# Reading an antibody interface on ribosomal RNA small subunit methyltransferase B

The target, from ribosomal RNA small subunit methyltransferase B of Enterobacterales: MKNNYNLRSIAAQTIGQVLDQGQSLSTLLPALNNKISDKDRALLQELCFGTLRVLPQLEWCIQQLMAKPMVGKQRTLHYLLMVGMYQLLYTRIPAHAAWRKRSMARWR

The starting antibody Fv: VH: EVKLVESGGGLVKPGGSLKLSCTASGITINLFRMSWVRQIPEKRLEWVASISLSGSISYPDSVKGRFTISRDNVRNILYLQMSSLRSEDTALYYCARARSLNYWGQGTLVTVSS VL: DIVMTQAAFSNPVTLGTSASISCRSTKSLLEGKDLTNLYWYLQKPGQSPQLLIYQASNRFSGVPDRFSSSGSGTDFTLRISRVEAEDVGVYYCAQNLNNTRTFGGGTKLEIK

Here is the predicted structure of the unmutated complex.
């Protein structure tokens, strides 16, 4: 029914193009507009811009998670984790907002 | 306790080569974009190389073709191979972590002089 | 290439008062509604640069709240309230639009 799982994959690919290839969201997102519904465009923009707005916090979180495991990691999984963590930690769900404040206070 | 330590700097004649190293501890370097930034004594900062998480590489035109960034993920070391050095390359060379350059080493000095 | 321009010196300030440091870019650093690709660094005497502000307005971890940054598009200001002796150093702005990074020439903060 929903493209949410697919939309997160598109967001992860887009973030990867920014972080790996140095492209800008201002170039990448308009190129996707004809392929994405109006409602999905807004969510895609929120996921991409939001992830980049809090990138240092997400990098810190991934460093904590990856300090132990190093087996089977893929580039796509890394960016999917970033987008997923952005959604979980920074969306407008009040319980997650309170958790985010406590958990991110010491990021570096 | 992120720690970045550069080494390999020194005096070299124009046209020569040097390989710089940045040894990292407290982080895993392939989880971040890593960069080399140089500082001409008492002057501006200039970005000279970056390598992304996936290994994608970028350089400014001023060093493209002469400098090569690489990394050893097992030893957690970032490298900068410099060749065809010019007097204009004389600078203190820093490695720096992440897209935001949020941690810097203390730098290693490269002097290119005839 | 995007050129970042700063004055080489700030106006000298008295300890405990405010300082402002300006930075201008030749192109807008804003993407979308509120993502601005502007960074501020401090290099204290004898030290490496340190990140102060990322994405135009966000303080990096451990940076005191007396540091703030504002601006939009092409014109940016770093403001330091209640200047302390440890704030002496050179302040650099930098951009990271399109994965090419350029730095301003640096502005030295001077105390009267």
């Amino acid at each position: 029914m929903k493209n949410n799982y697919n939309l997160r994959s598109i967001a992860a690919q887009t973030i990867g193009q920014v972080l790996d290839q140095g492209q800008s969201l201002s170039t990448l997102l308009p190129a996707l507009n004809n392929k994405i519904s109006d409602k999905d465009r807004a969510l895609l923009q929120e996921l991409c811009f939001g992830t980049l707005r809090v990138l240092p916090q997400l990098e810190w979180c991934i460093q904590q998670l990856m300090a132990k495991p190093m087996v089977g990691k893929q580039r796509t999984l890394h960016y999917l984790l970033m987008v997923g963590m952005y959604q979980l930690l920074y969306t407008r769900i009040p319980a997650h907002a309170a958790w985010r404040k406590r958990s991110m206070a010491r990021w570096r | 306790e992120v720690k970045l330590v550069e080494s390999g700097g020194g005096l070299v004649k124009p046209g020569g080569s040097l390989k710089l190293s940045c040894t990292a501890s407290g982080i895993t370097i392939n989880l971040f974009r890593m960069s080399w930034v140089r500082q001409i004594p008492e002057k501006r900062l200039e970005w000279v190389a970056s390598i992304s998480l996936s290994g994608s590489i970028s350089y400014p035109d001023s060093v493209k073709g002469r400098f090569t960034i690489s990394r050893d993920n097992v030893r957690n070391i970032l490298y900068l191979q410099m060749s065809s050095l010019r007097s204009e390359d004389t600078a203190l060379y820093y490695c720096a972590r992440a897209r935001s350059l949020n941690y810097w080493g203390q730098g290693t000095l490269v002097t290119v002089s005839s | 290439d995007i050129v970042m321009t700063q004055a080489a010196f700030s106006n000298p300030v008295t300890l405990g008062t405010s300082a402002s440091i300006s930075c201008r870019s030749t192109k807008s650093l804003l993407e979308g509604k509120d993502l601005t690709n502007l960074y501020w660094y401090l290099q204290k005497p004898g030290q490496s640069p340190q990140l102060l502000i990322y994405q135009a307005s966000n303080r990096f971890s451990g940076v005191p709240d007396r540091f703030s940054s504002s601006g939009s598009g092409t014109d940016f200001t770093l403001r330091i309230s209640r200047v302390e002796a440890e704030d002496v150093g050179v302040y650099y702005c930098a951009q990271n639009l399109n994965n090419t990074r350029t730095f301003g020439g640096g502005t030295k903060l001077e105390i009267k």

The site is mostly helical, taking in target residues Val18 to Ser26, with a short loop at Gly22 to Ser24, the stretch from Phe49 to Met66, and Arg75, His78 and Tyr79. Numbering runs sequentially along each chain, without an antibody scheme.

All structures here are computed, and each outcome is a prediction drawn from the modelled interface, not a measurement. Every design is compared with the parent sequence, the best so far, and its swaps carry forward only if it becomes the new parent.

## The heavy-chain loops and the light-chain framework

Q: Heavy-chain Ser56, in CDR-H2, only grazes target Asp20. What is the predicted effect of Ser56Leu on binding?

A: Binding suffers, and the model cannot place the antibody reliably. A larger, oily side chain may be a poor neighbour for the target's carboxylate.

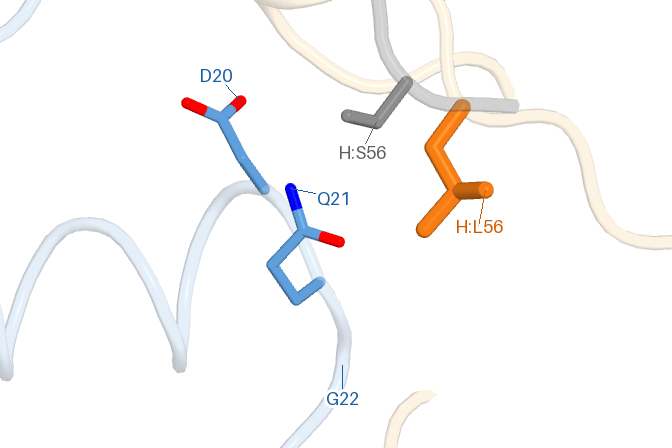
Heavy-chain Ser56Leu near target Asp20, Gln21 and Gly22, with the old side chain gray, the new one orange and target residues blue. Only one of the repeated predictions is pictured each time, with dashes for its possible hydrogen bonds; only those that persist from model to model count as bonds in the text.

Q: Heavy-chain Gly26, in CDR-H1, hydrogen-bonds through its backbone to target Gln63. Which way does predicted binding move with Gly26Ile?

A: Downward, with no dependable pose. Glycine allows backbone angles that branched isoleucine resists, so the swap may distort the loop.

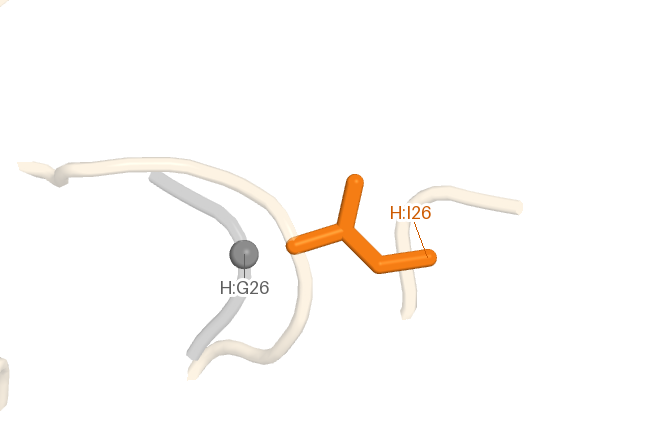
Heavy-chain Gly26Ile, with no target residue close enough to be drawn.

Q: Light-chain Tyr54, a framework residue, rests on target Pro56 and hydrogen-bonds to target Gln57. How does modelled binding shift, if at all, with Tyr54Ile?

A: It shifts sharply downward, and the docking becomes uncertain. Isoleucine has neither a flat ring to lay against proline nor a hydroxyl, which probably makes hydrophobicity alone insufficient.

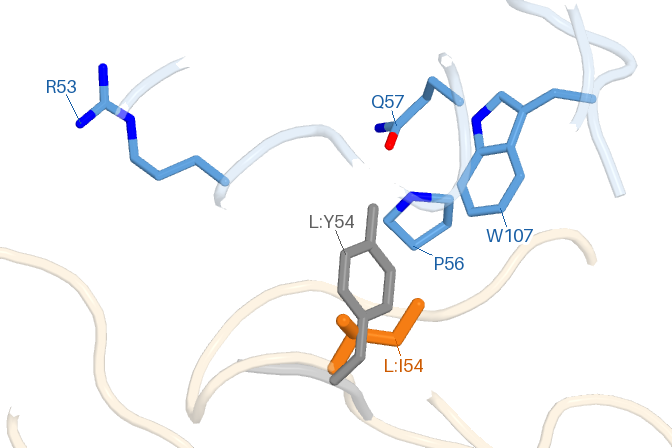
Light-chain Tyr54Ile laid onto the parent's pose, near target Arg53, Pro56, Gln57 and Trp107.

Q: Heavy-chain Leu31 touches target Met66, while light-chain Tyr54 meets target Pro56 and Gln57. Is predicted binding preserved with heavy-chain Leu31Asp/light-chain Tyr54Ala?

A: No, it is greatly reduced, and no trustworthy pose emerges. One swap puts a charge beside methionine and the other removes the ring. Either could be responsible.

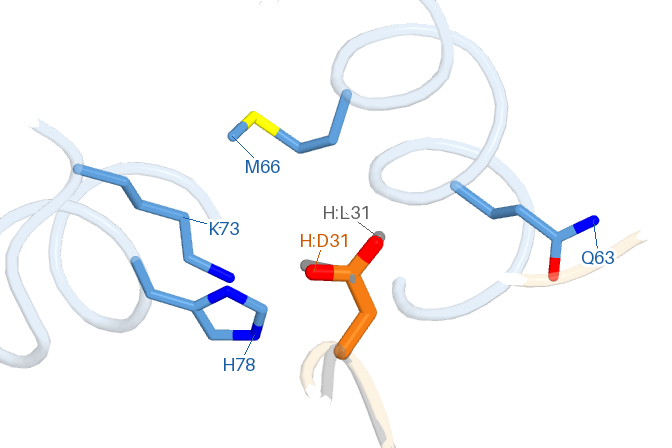
Heavy-chain Leu31Asp laid onto the parent's pose, near target Gln63, Met66, Lys73 and His78.

Q: Heavy-chain Ala98, in CDR-H3, makes faint contact with target Glu59. How would you characterise the computed effect of Ala98Met?

A: Unfavourable: binding suffers and the arrangement is left unresolved. There may be too little room for methionine, though the contacts cannot confirm that.

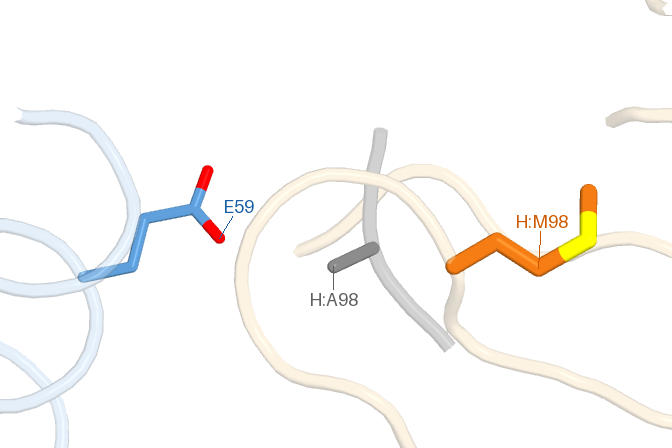
Heavy-chain Ala98Met beside target Glu59.

Q: Heavy-chain Leu53 leans on target His78, and light-chain Gly32 brushes target Ser26 and Phe49. Which direction does predicted binding take with heavy-chain Leu53Ile/light-chain Gly32Arg?

A: Steeply downward, without a reliable pose. Isoleucine branches closer to the backbone than leucine, and arginine adds bulk and charge where there was no side chain. This design cannot separate their effects.

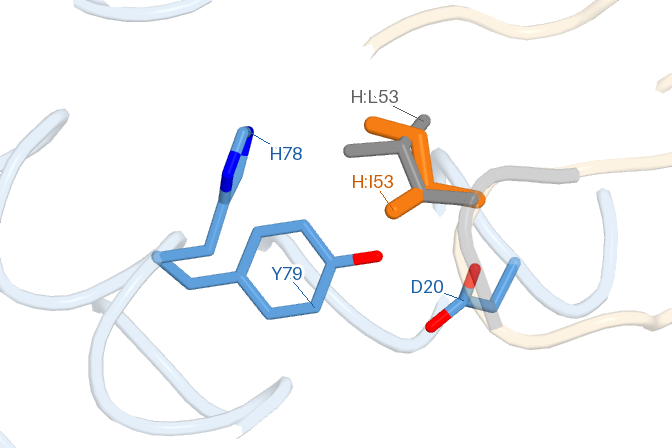
Heavy-chain Leu53Ile laid onto the parent's pose, near target Asp20, His78 and Tyr79.

Q: Heavy-chain Leu53 still lies against target His78. Can you tell how modelled binding shifts with Leu53Gln alone?

A: It shifts far downward, and the model settles on no convincing complex. Glutamine puts a polar amide about where leucine offers hydrocarbon, which plausibly spoils the fit against the target's ring.

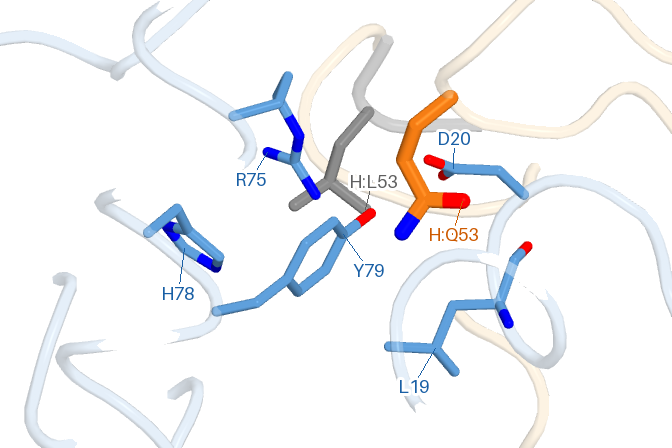
Heavy-chain Leu53Gln near target Asp20, Arg75, His78 and Tyr79.

## The third heavy-chain loop

Q: Heavy-chain Arg99 lies against target Leu55. Is predicted binding preserved in the Arg99Tyr variant?

A: Preserved and improved, so this becomes the parent sequence. The tyrosine contacts target Leu19 as well as Leu55, and an uncharged ring likely suits these leucines better than arginine does.

Elsewhere, light-chain Asn58 gains a hydrogen bond to the backbone of target Arg53, and light-chain Phe60 meets target Pro56. Heavy-chain Tyr103 leaves target Arg108, and light-chain Gln55 loses its bond to the backbone of target Leu52.

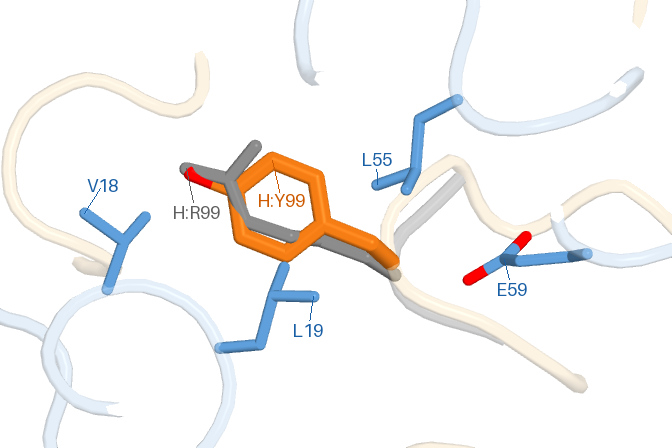
Heavy-chain Arg99Tyr among target Val18, Leu19, Leu55 and Glu59.

Q: Heavy-chain Asn102 skims target Pro56 and Glu59. What effect is Asn102His expected to have on binding?

A: Binding suffers. The histidine presses against target Glu59 and small contacts appear elsewhere, but heavy-chain Phe32 loses its hold on that glutamate. The new ring may be displacing a more useful contact.

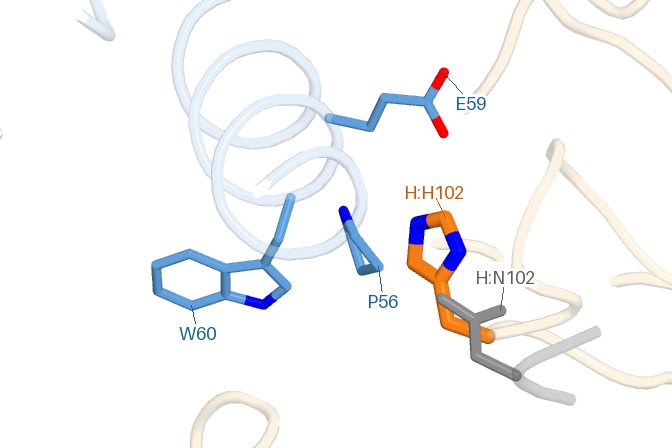
Heavy-chain Asn102His near target Pro56, Glu59 and Trp60.

Q: Heavy-chain Ser100 just reaches target Pro56. Which way does computed binding move with Ser100Met?

A: Downward. Methionine contacts target Leu55 and Pro56, but the pose shifts. Heavy-chain Arg97 gains a salt bridge to target Glu59, while heavy-chain Phe32 leaves target Glu59 and Gln63. The extra bulk seems to buy local contact at the expense of the overall fit.

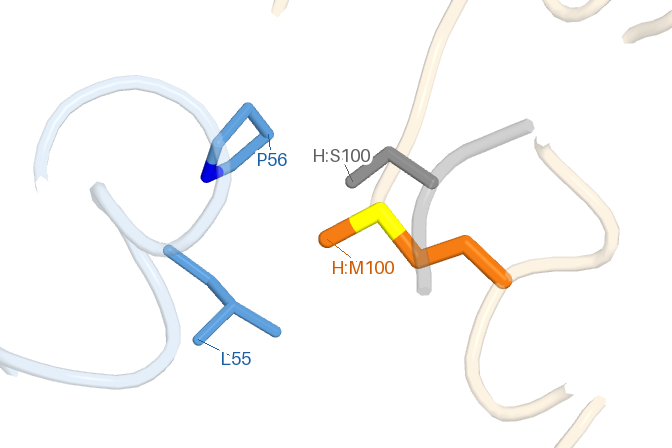
Heavy-chain Ser100Met beside target Leu55 and Pro56.

## The light-chain loops and their heavy-chain partners

Q: Light-chain Glu31, in CDR-L1, hydrogen-bonds to the backbone of target Leu25 and Ser26, and to the Ser26 side chain. How does predicted binding shift with Glu31Asp?

A: It shifts strongly downward, and the placement becomes doubtful. Aspartate keeps the charge but is one carbon shorter, so it probably cannot reach the same partners.

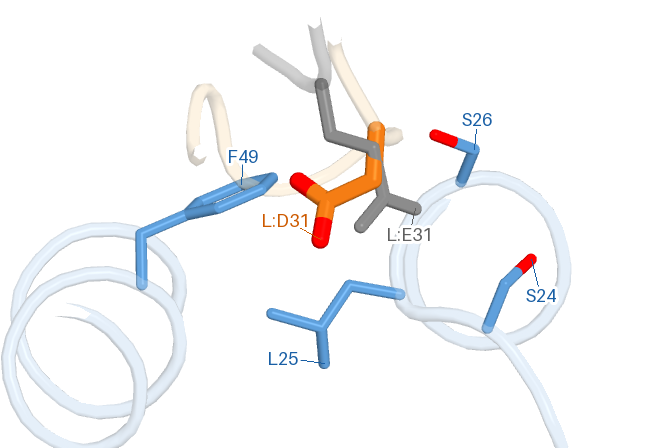
Light-chain Glu31Asp laid onto the parent's pose, near target Ser24, Leu25, Ser26 and Phe49.

Q: In CDR-L2, light-chain Asn58 hydrogen-bonds to the backbone of target Arg53, and light-chain Phe60 rests on target Pro56. Is modelled binding preserved with Asn58Ile/Phe60Met?

A: Preserved and improved, and both swaps enter the parent sequence. The isoleucine trades the hydrogen bond for packing against target Arg53, while the methionine keeps the proline contact. Arginine's hydrocarbon stem may welcome a nonpolar neighbour, but neither swap can be credited alone.

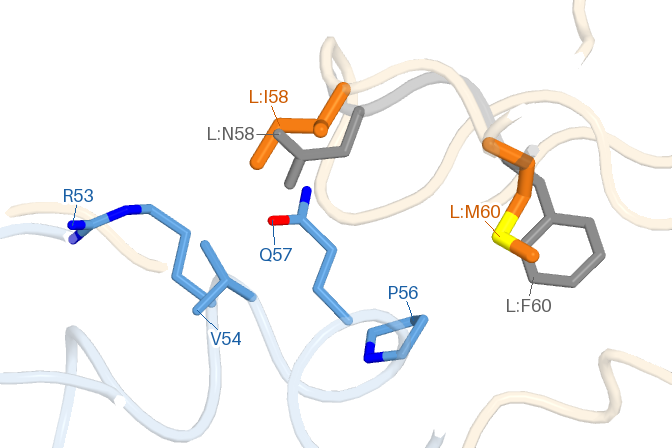
Light-chain Asn58Ile/Phe60Met near target Arg53, Val54, Pro56 and Gln57.

Q: Heavy-chain Phe32 covers target Glu59 and Gln63, and heavy-chain Ser52 touches target Asp20, hydrogen-bonding to its side chain and backbone. What is the predicted effect of Phe32Ile/Ser52His?

A: Binding suffers. The isoleucine keeps only target Glu59, and the histidine bonds to the backbone of target Leu19 instead of to Asp20. Heavy-chain Ser54 also loses its backbone bond to that aspartate. Reduced ring coverage, a disrupted polar network or both could explain the decline.

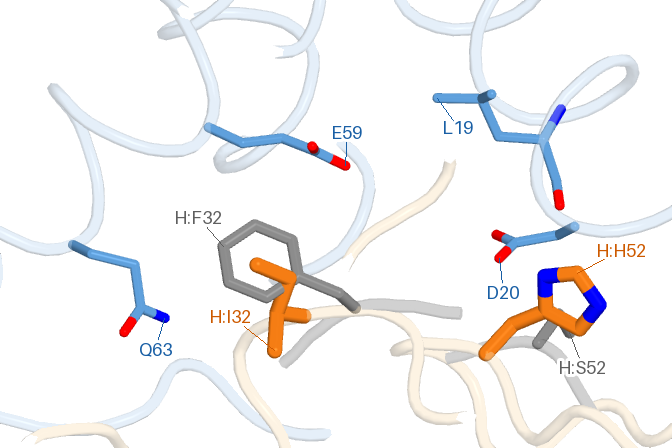
Heavy-chain Phe32Ile/Ser52His near target Leu19, Asp20, Glu59 and Gln63.

Q: Light-chain Asn37, in CDR-L1, has no lasting contact with the target. Which direction does predicted binding move with Asn37Trp?

A: Upward, and the swap joins the parent sequence. The tryptophan reaches target Leu52, probably covering nonpolar surface that asparagine leaves unused. Light-chain Asn98 and Asn99 gain hydrogen bonds to the backbones of target Gly22 and Leu19 respectively, although a few heavy-chain contacts lapse.

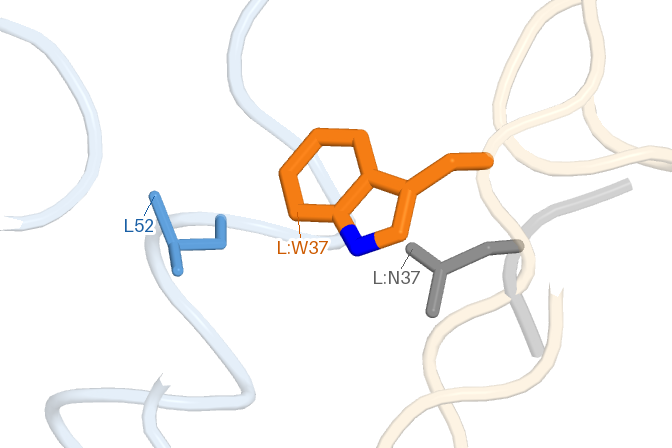
Light-chain Asn37Trp beside target Leu52.

Q: Heavy-chain Leu31 touches target Met66, and light-chain Leu35 nestles against target Phe49, Leu52 and Arg53. How does computed binding shift with heavy-chain Leu31Val/light-chain Leu35Ala?

A: It shifts a long way downward, leaving no credible pose. Both swaps shorten a hydrophobic side chain and likely open gaps, but their shares of the loss are unknown.

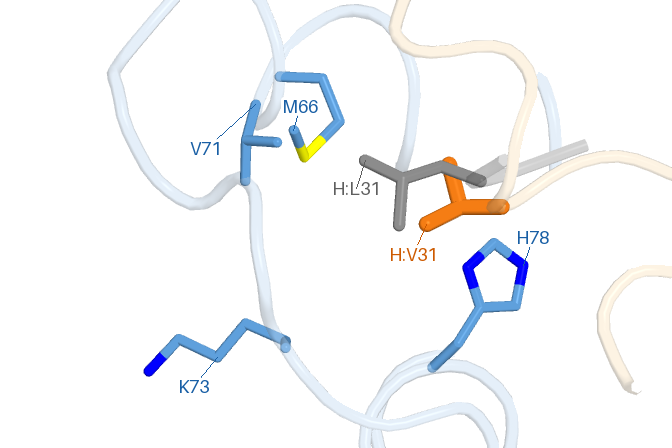
Heavy-chain Leu31Val laid onto the parent's pose, near target Met66, Val71, Lys73 and His78.

## Around target His78, Ser24 and Pro56

Q: Heavy-chain Leu53 now sits against target Arg75, His78 and Tyr79. Is predicted binding preserved in the Leu53Arg variant?

A: Yes, essentially preserved, and the parent sequence stays. The arginine keeps contact with target His78 and Tyr79, and hydrogen-bonds to Tyr79 and the backbones of target Met70 and Arg75. Heavy-chain Ser54, however, loses its hydrogen bond to target Asp20, and a couple of light-chain contacts go. Unlike glutamine, arginine may be long enough to pack with its stem and carry its polar tip to partners beyond.

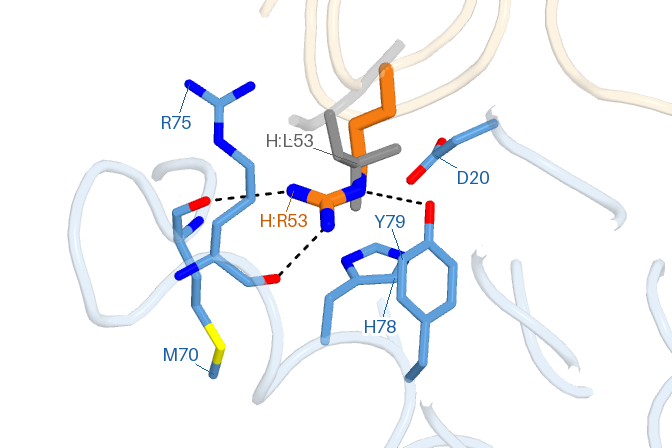
Heavy-chain Leu53Arg near target Met70, Arg75, His78 and Tyr79.

Q: Light-chain Glu31 now touches target Ser24 and Leu25 and hydrogen-bonds to the Leu25 backbone. How would you characterise the modelled effect of Glu31Gln?

A: Unfavourable: binding suffers. The glutamine keeps only target Ser24, although light-chain Gly32 gains a backbone bond to target Ser26. Aspartate retains the charge and glutamine the length, and both fare worse, suggesting that this spot needs the two together.

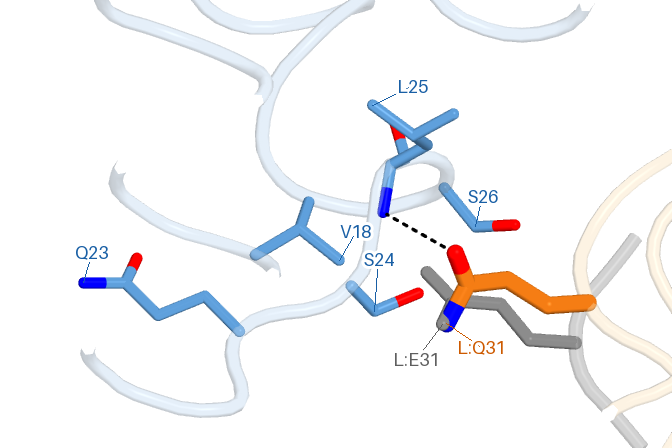
Light-chain Glu31Gln near target Gln23, Ser24, Leu25 and Ser26.

Q: Light-chain Tyr54 still rests on target Pro56 and hydrogen-bonds to target Gln57. Which way does predicted binding move with Tyr54Ser?

A: Downward. The serine scarcely reaches the proline and makes no bond to the glutamine. Light-chain Ile58 picks up target Pro56, but light-chain Leu35 and Gln55 leave target Arg53. Together with the isoleucine result, this suggests that tyrosine's value lies in its ring and the reach it gives the hydroxyl.

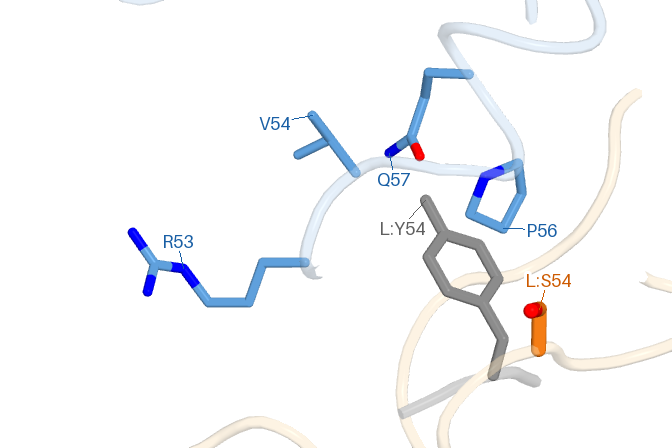
Light-chain Tyr54Ser near target Arg53, Val54, Pro56 and Gln57.

## What the target wants

The best design overall carries heavy-chain Arg99Tyr and light-chain Asn37Trp/Asn58Ile/Phe60Met. Its modelled interface is confident, and its predicted binding is far better than that of the start.

Its sequence: VH: EVKLVESGGGLVKPGGSLKLSCTASGITINLFRMSWVRQIPEKRLEWVASISLSGSISYPDSVKGRFTISRDNVRNILYLQMSSLRSEDTALYYCARAYSLNYWGQGTLVTVSS VL: DIVMTQAAFSNPVTLGTSASISCRSTKSLLEGKDLTWLYWYLQKPGQSPQLLIYQASIRMSGVPDRFSSSGSGTDFTLRISRVEAEDVGVYYCAQNLNNTRTFGGGTKLEIK

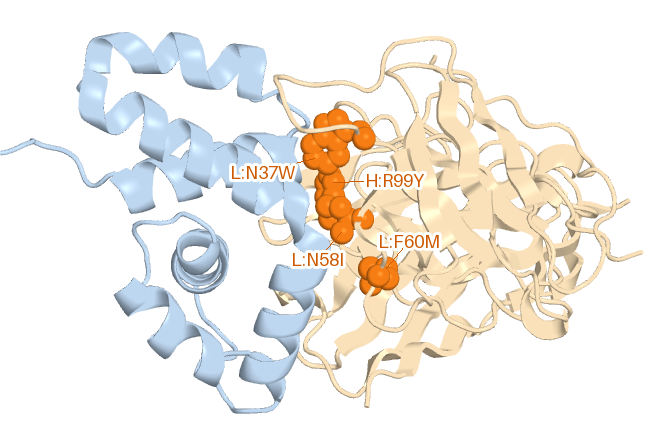
The whole final complex, with the target pale blue, the binder pale orange and the side chains that differ from the start as orange spheres.

The predictions favor aromatic side chains on the target's exposed leucines: heavy-chain Tyr99 on target Leu19 and Leu55, and light-chain Trp37 on target Leu52. They favor keeping light-chain Tyr54 at target Pro56 and Gln57, with light-chain Ile58 and Met60, supported only as a pair, against target Arg53 and Pro56.

On the polar side, they favor a full-length carboxylate at light-chain Glu31, facing the backbone of target Leu25, and small hydroxyl side chains around target Asp20, where heavy-chain Ser52, Ser54 and Ser56 sit. Light-chain Asp34 retains its salt bridge to target Arg53, though no swap tests it.

Heavy-chain position 53 appears to need enough hydrocarbon to lie against target His78 and Tyr79, with leucine or arginine serving. Heavy-chain Leu31 and Phe32 and light-chain Leu35 look worth keeping, although they are changed only in paired swaps.

The predictions argue against shortening or neutralising light-chain Glu31, stripping the ring from light-chain Tyr54, and putting glutamine at heavy-chain position 53. They also disfavor the larger side chains tried at heavy-chain Gly26, Ser56, Ala98, Ser100 and Asn102, where lying close to the target does not seem to mean there is useful space to fill.